Interviewer: The target is a putative bacterial acetyltransferase: MSNDNEVRIELALNATDEVRLLIGELEAVLAAEYPPEQRHGLALDAIFQPHVRFFVATFHGAAVGCGGVALFPDFAEVKRMYVRDTARGQGVADAILARIEQEVRSAGLSLLRLETGTRQIAAMRLYTRMGFRECAAFGDYALMAPSAIANSVFLEKQVGT

The starting design is an 80-residue minibinder: MDYSKMTAKELIKLMLETSREGIGVQVIFDYLMDTQDADELIALIERMAKETKDPNARTYYRELARYALFVKQQREKEAQ

This is the structural model for those sequences.
């Protein structure tokens, strides 16, 4: 076995117990901050659709975070980014995003977008550090009532070759 | 499971049911894209979206049709 101190990012093919736990933790965090109509993340039963790639991060042999990407014809969207507090400061989120960007390039797409809540300060810092910049509401968000996206920030990044 | 003994419609329904269980369906999707005419497959999925009374299934089928179109377009670009 090589280095247990290395963050490993693996594609999840199924909702294992670890995946269910991570998504449940993320949903609990968001439910404390936003009403249901403002929560736009993929439900567990939607994560394993063909246009979605979902990744789990392991560190020291334990699942510590996740993130996925939904592939659309003109862009890709980051979904379900989450890292446990106990794994912060280890580059886990950075590694998940790097894997997502690789997936976007492999799919022949160059535009990566996301929506995050205005109260998710650590997420905003991460995405800014990773080169995302604010953009207008996109895709289905652009068709939603203003109240549904009142606490949303939309970000985008060109994912180069 | 032997996908060659199932119709395209049966496989699409299997995809929905399998996804609802939290199980990945990429293998089934790839089989459909590899064995069906893409335009006919997309048309079938769109009809299934129109016919279903289940709003969640309708959403699933609409997104699936959109993704099948994306994959068709990517394959056409690679064939250039």
């Amino acid at each position: 076995m090589s280095n247990d101190n290395e963050v490993r990012i693996e594609l999840a093919l199924n909702a294992t117990d670890e995946v269910r736990l991570l998504i449940g933790e993320l949903e609990a965090v968001l439910a404390a901050e936003y009403p249901p109509e403002q929560r736009h993340g993929l439900a567990l039963d939607a994560i394993f659709q063909p246009h979605v790639r979902f990744f789990v991060a392991t560190f020291h042999g334990a699942a510590v975070g996740c993130g996925g990407v939904a592939l659309f014809p003109d862009f890709a969207e980051v979904k379900r980014m989450y890292v446990r507090d106990t794994a912060r400061g280890q580059g886990v989120a950075d590694a998940i995003l790097a894997r997502i960007e690789q997936e976007v390039r492999s799919a022949g797409l160059s535009l990566l977008r996301l929506e995050t809540g205005t109260r998710q300060i650590a997420a905003m810092r991460l995405y800014t550090r990773m080169g995302f910049r604010e953009c207008a509401a996109f895709g289905d968000y652009a068709l939603m009532a203003p109240s549904a996206i009142a606490n949303s920030v939309f970000l985008e990044k060109q994912v180069g070759t | 499971m032997d996908y060659s003994k199932m119709t395209a419609k049966e496989l699409i329904k299997l995809m929905l049911e399998t996804s609802r269980e939290g199980i990945g369906v990429q293998v089934i999707f790839d089989y459909l894209m590899d064995t069906q005419d893409a335009d006919e497959l997309i048309a079938l999925i769109e009809r299934m979206a129109k016919e279903t009374k289940d709003p969640n299934a309708r959403t699933y089928y609409r997104e699936l049709a959109r993704y099948a179109l994306f994959v068709k377009q990517q394959r056409e670009k690679e064939a250039q």

Where do they meet?

Designer: The binder's Met15, Val25, Phe29, Leu64 and Tyr67 gather around Pro50 in a target loop. The loop after the binder's first helix pairs with target Leu13 through Ala15, and its fourth helix reaches toward target Pro73 and Leu109. Nothing here has been made or measured; all structures and binding effects are computed.

Interviewer: What does the opening round, Ser19Asn+Phe29Tyr+Gln74Glu, do?

Designer: Ser19 hydrogen-bonds to the target's Phe48 backbone, Phe29 rests on its Pro50, and Gln74 grazes its Ala107 and Gly108. The variant is predicted to bind more weakly. Tyr29 keeps its contact, but Asn19 loses the bond, perhaps fitting less well than serine. The start remains the working design.

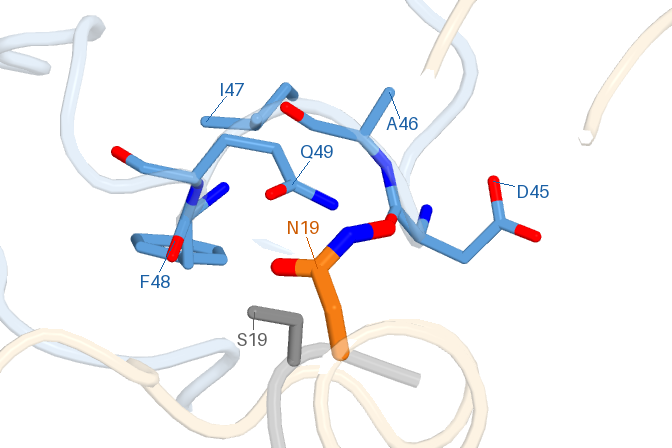
Ser19Asn near target Asp45 through Gln49, with the old side chain gray, the new one orange and target residues blue. Dashes in these pictures mark polar contacts in a single prediction; some don't hold up in repeat predictions, and the text doesn't count them.

Interviewer: And Glu21Asp+Glu63Thr+Phe70Tyr?

Designer: Glu21 brushes target Arg20, Glu63 lies against target His51, and Phe70 covers target Pro73 and Leu109. These replacements are predicted to impair binding. Tyr70 adds contact with target Phe72 and a hydrogen bond to the Ala107 backbone, but the binder's Gly22 and Gly24 lose their backbone pairing, which may outweigh that gain.

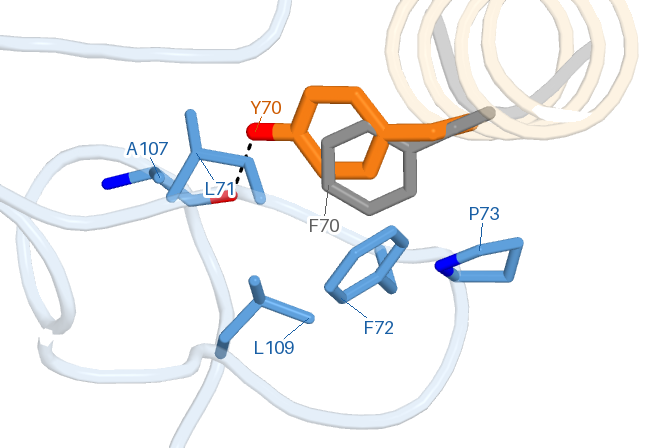
Phe70Tyr beside target Phe72, Pro73, Ala107 and Leu109.

Interviewer: Val25Ala+Phe29Met+Leu64Ser changes residues that all touch target Pro50. What happens?

Designer: Predicted binding is essentially unchanged. Ala25 and Met29 still touch the proline, while Ser64 loses contact. A new backbone bond from Ala25 to target Phe48 may compensate. The working design stays.

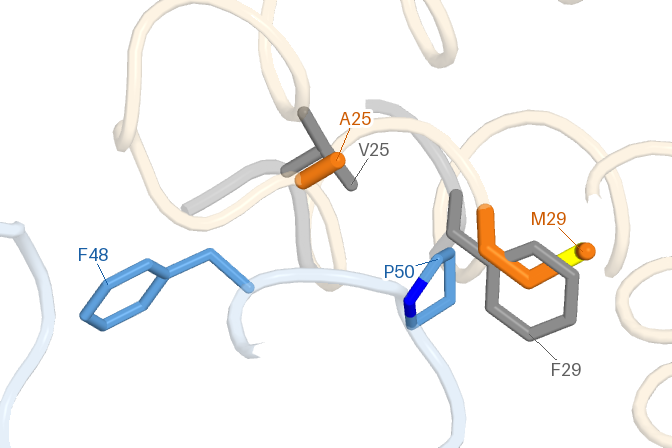
Val25Ala and Phe29Met with target Phe48 and Pro50.

Interviewer: What about Ser19Lys alone, replacing the serine bonded to target Phe48?

Designer: It is predicted to bind worse. Lys19 only skims target Asp45, the binder shifts, and Gly22 and Gly24 lose their bonds to target Leu13 through Ala15. The long side chain probably cannot fit without displacing the neighboring loop.

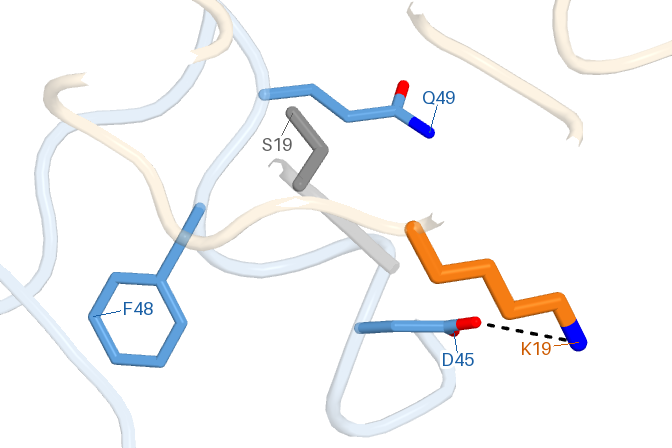
Ser19Lys near target Asp45, Phe48 and Gln49.

Interviewer: How does Gly24Met+Phe29Tyr+Tyr67Gln fare?

Designer: Gly24 bonds to target Leu13 and Asn14, and Phe29 touches target Pro50. Tyr67 lies across the target's Pro50, His51 and Leu71 and hydrogen-bonds to its Arg53. The variant is predicted to bind far more weakly, with no reliable placement. Losing that broadly connected ring is a plausible cause, though the other replacements could contribute.

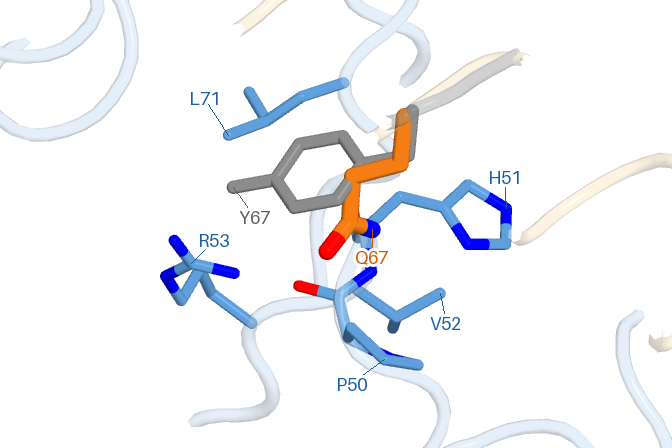
Tyr67Gln, overlaid on the earlier pose, with target Pro50, His51, Arg53 and Leu71.

Interviewer: Next is Gly22Phe+Phe29Tyr+Tyr60Arg. What do the old residues touch?

Designer: Gly22 pairs with the target's Ala15 backbone, Phe29 meets its Pro50, and Tyr60 leans on its Gln49. This combination is predicted to impair binding severely, and the binder's position becomes uncertain. A bulky ring might disrupt a turn that relies on glycine's flexibility, but that replacement is not isolated.

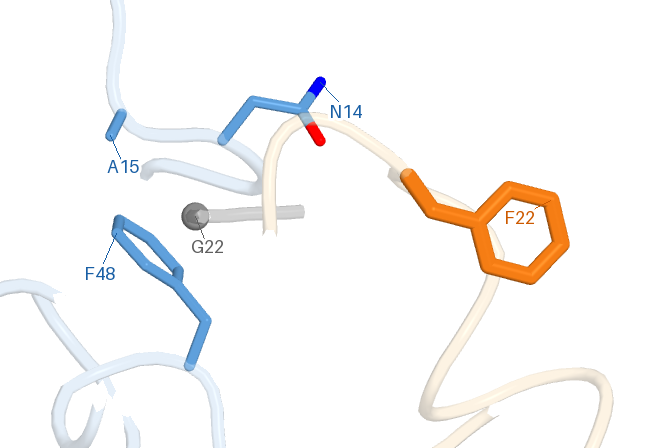
Gly22Phe, overlaid on the earlier pose, near target Asn14, Ala15 and Phe48.

Interviewer: What comes of Glu63Lys+Arg66His+Phe70Glu in the fourth helix?

Designer: Glu63 contacts the target's His51, Arg66 grazes its Pro73, and Phe70 covers its Pro73 and Leu109. The design is predicted to bind much worse, without a dependable pose. Glutamate probably suits that nonpolar patch poorly, and reversing the charge at binder position 63 may also cost something.

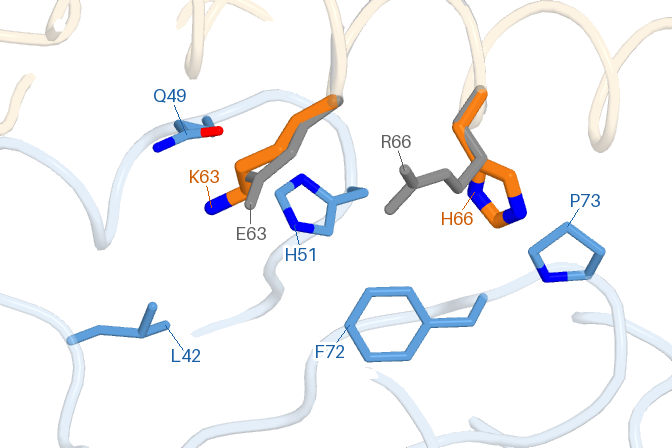
Glu63Lys and Arg66His, overlaid on the earlier pose, near target His51, Phe72 and Pro73.

Interviewer: And Ile23Arg+Tyr60His+Gln74Glu?

Designer: Ile23 lightly touches target Leu13, Asn14 and Phe48, Tyr60 rests on target Gln49, and Gln74 brushes target Ala107 and Gly108. Binding is predicted to stay about level, so nothing carries forward. Arg23 and Glu74 remain peripheral, which may explain their tolerance. His60 adds a hydrogen bond to target Gln49 without a net gain.

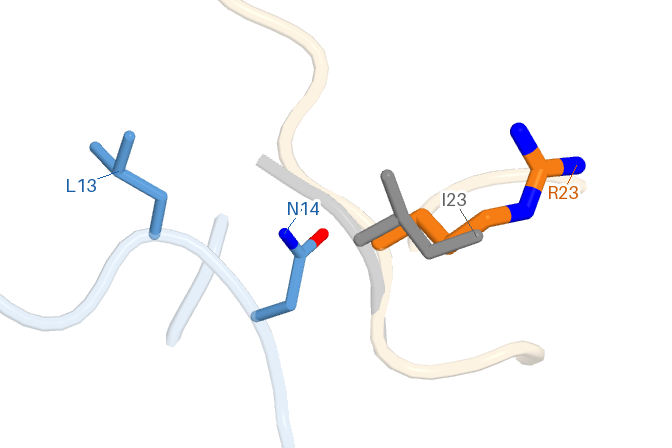
Ile23Arg beside target Leu13 and Asn14.

Interviewer: In Phe29Tyr+Leu64Phe+Tyr67Phe, each old residue touches target Pro50, and Tyr67 also bonds to target Arg53. What is the outcome?

Designer: The variant is predicted to bind more weakly. Phe67 keeps the packing but lacks the hydroxyl for that bond, while Phe64 loses steady contact. Either loss could matter, as could Tyr29, although it still touches the proline.

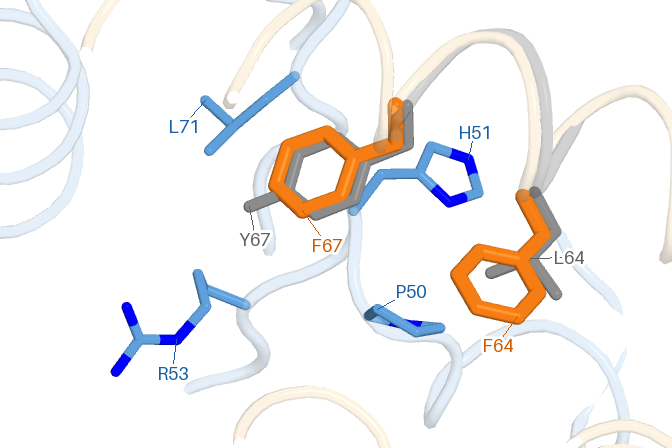
Tyr67Phe and Leu64Phe with target Pro50, His51, Arg53 and Leu71.

Interviewer: Ser19Asp+Glu63Ala+Phe70Leu changes the partners of target Phe48, His51, and Pro73 with Leu109, respectively. What follows?

Designer: Predicted binding is similar, but in a different pose. Asp19's backbone bonds to target Arg129, Ala63 meets target Met124, and Leu70 meets target Arg119. This gives no evidence that the original site tolerates these replacements, and the working design stays.

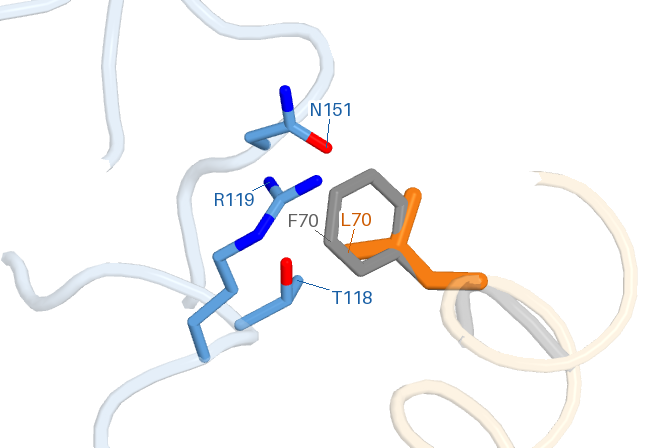
Phe70Leu, with the old binder overlaid on the new pose, near target Thr118, Arg119 and Asn151.

Interviewer: What about Phe29Tyr+Tyr60Phe+Glu63Lys, where the old residues touch target Pro50, Gln49 and His51, in that order?

Designer: It is predicted to bind far worse, with no trustworthy pose. Lys63 again accompanies a large loss, so a positive charge may be unwelcome beside target His51. Every variant with Tyr29 so far also fares worse in the predictions, though neither replacement appears alone.

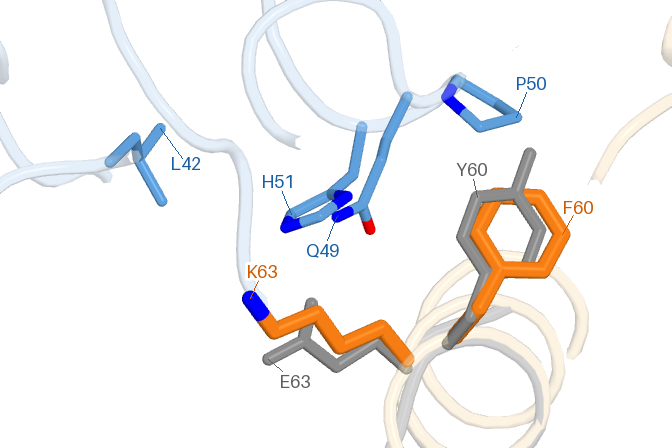
Glu63Lys and Tyr60Phe, overlaid on the earlier pose, near target Gln49, Pro50 and His51.

Interviewer: And Gly24Lys+Gln26Arg+Tyr60Phe?

Designer: Gly24 bonds to target Leu13 and Asn14, Gln26 skims target Pro50 and Arg53, and Tyr60 contacts target Gln49. Little change in binding is predicted, and the working design stands. Lys24 loses contact, while Arg26 bonds to the backbone of target Phe48, Gln49 and Val52, despite lying near the positive Arg53. Those effects may cancel. Phe60 keeps its packing, making it an unlikely sole cause of the previous round's loss.

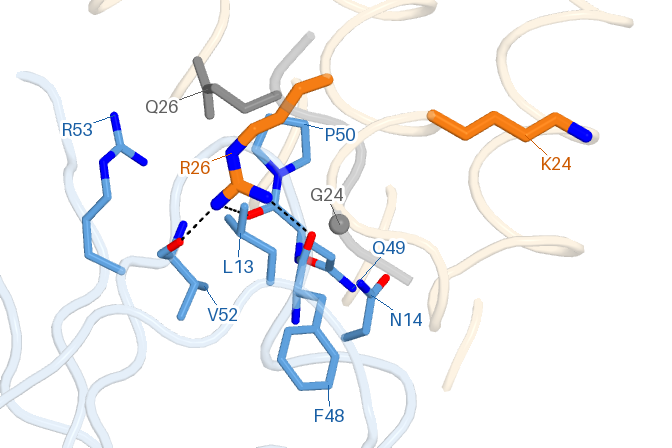
Gln26Arg and Gly24Lys with target Leu13, Asn14, Phe48, Gln49, Val52 and Arg53.

Interviewer: Tyr60Gln alone replaces the ring resting on target Gln49. How does it do?

Designer: It is predicted to bind more tightly and becomes the working design. Gln60 only brushes target Asp45, Ala46 and Gln49, but the binder's Glu63 now hydrogen-bonds to target His51, and both Glu63 and Arg66 contact target Phe72. The slimmer side chain may let the helix settle, although those contacts also appear in variants predicted to bind worse. Ser19 loses its bond to target Phe48, so that bond seems dispensable.

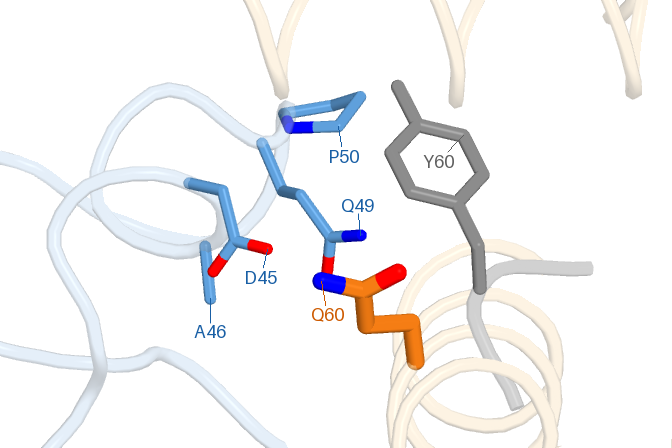
Tyr60Gln near target Asp45, Ala46, Gln49 and Pro50.

Interviewer: On that background, what does Leu16Ile+Val25Thr+Glu46Lys do?

Designer: Leu16 grazes target Gln49, Val25 now sits against target Gln49 and Pro50, and Glu46 has no lasting contact. The set is predicted to improve binding and carries forward. Thr25 bonds to the target's Phe48 backbone through both its backbone and its hydroxyl, while Ile16 and Lys46 add no contacts. Threonine offers valine's shape with a polar group, a plausible advantage here, though the credit belongs to the set.

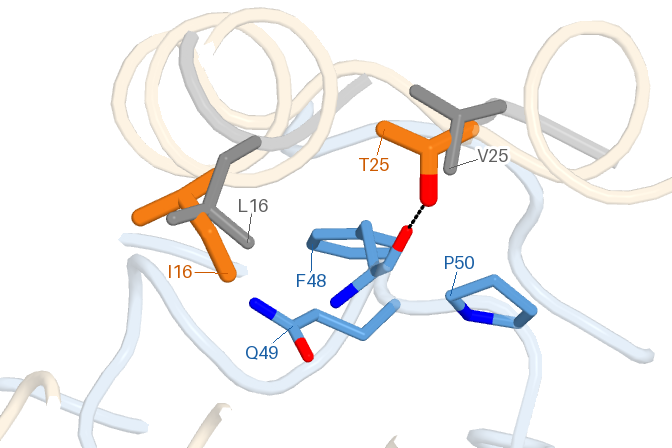
Val25Thr and Leu16Ile with target Phe48, Gln49 and Pro50.

Interviewer: Then Lys9Arg+Ile12Met+Glu21Asp?

Designer: Lys9 and Ile12 make no steady target contact, and Glu21's backbone now bonds to target Arg20. This variant is predicted to bind better, becoming the working design. The replaced positions keep the same contacts, so they offer no direct explanation. Nearby, the binder's Met15 backbone bonds to target Gln49, Ser19 packs against it, and Thr25's hydroxyl switches to it from Phe48, suggesting a subtle repositioning.

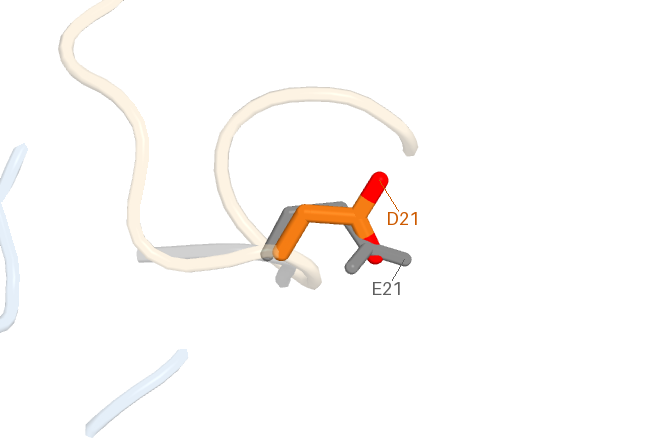
Glu21Asp, with no target residue close enough to be drawn.

Interviewer: What about Phe29Met+Gln60Lys+Glu63Ala?

Designer: Phe29 touches the target's Pro50. Gln60 now contacts its Ala46 and bonds to its Gln49, while Glu63 bonds to its His51 and touches its Phe72. The variant is predicted to bind much more weakly, with no clear pose, and is set aside. Met29 was tolerated earlier, so disruption of the polar contacts at binder positions 60 and 63 seems the likelier cause.

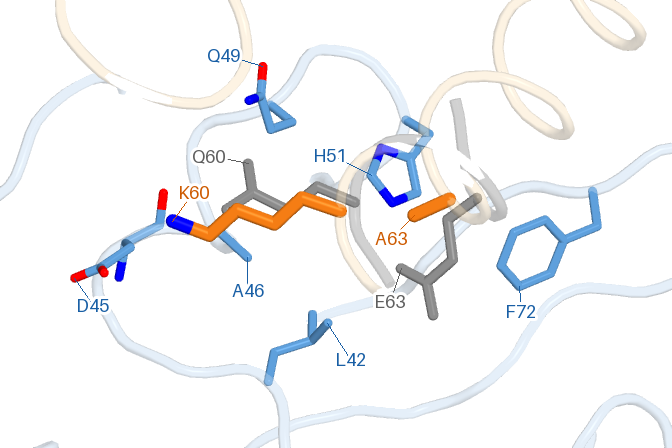
Glu63Ala and Gln60Lys, overlaid on the earlier pose, near target Ala46, Gln49, His51 and Phe72.

Interviewer: Which design is best overall?

Designer: The one carrying Lys9Arg+Ile12Met+Leu16Ile+Glu21Asp+Val25Thr+Glu46Lys+Tyr60Gln. It is predicted to bind far more tightly than the start, with a confidently modelled interface. Its sequence is: MDYSKMTARELMKLMIETSRDGIGTQVIFDYLMDTQDADELIALIKRMAKETKDPNARTQYRELARYALFVKQQREKEAQ

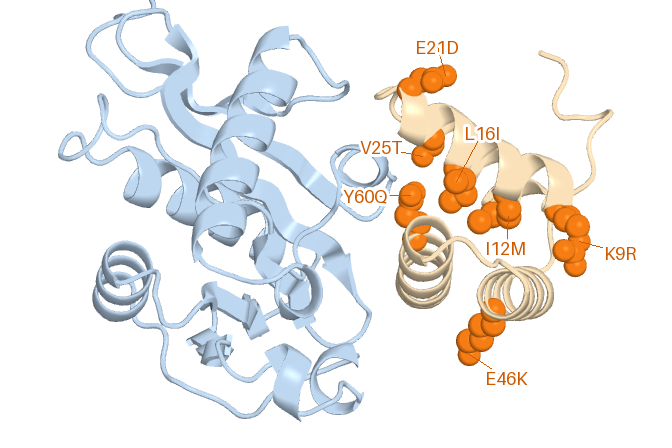
The final complex, with the target pale blue, the binder pale orange and side chains that differ from the start as orange spheres.

Interviewer: What does this target want from a binder?

Designer: The predictions favor nonpolar packing around target Pro50, from binder Met15, Phe29, Leu64 and Tyr67, with that tyrosine's hydroxyl reaching target Arg53. Binder Phe70 supplies a ring for the target's Phe72, Pro73 and Leu109 patch.

Around that core they favor modest polar side chains: binder Gln60 and Thr25 bonding to target Gln49, Glu63 to target His51, and a small Ser19 by target Asp45. Glycines at binder positions 22 and 24 preserve backbone pairing with target Leu13 through Ala15, though losing it can apparently be offset.

The clearest thing to avoid in the binder is lysine at 19. The predictions also disfavor tyrosine at 29, bulk at 22, positive charge at 60 or 63, glutamate at 70 and removal of Tyr67, but those warnings come only from combined replacements.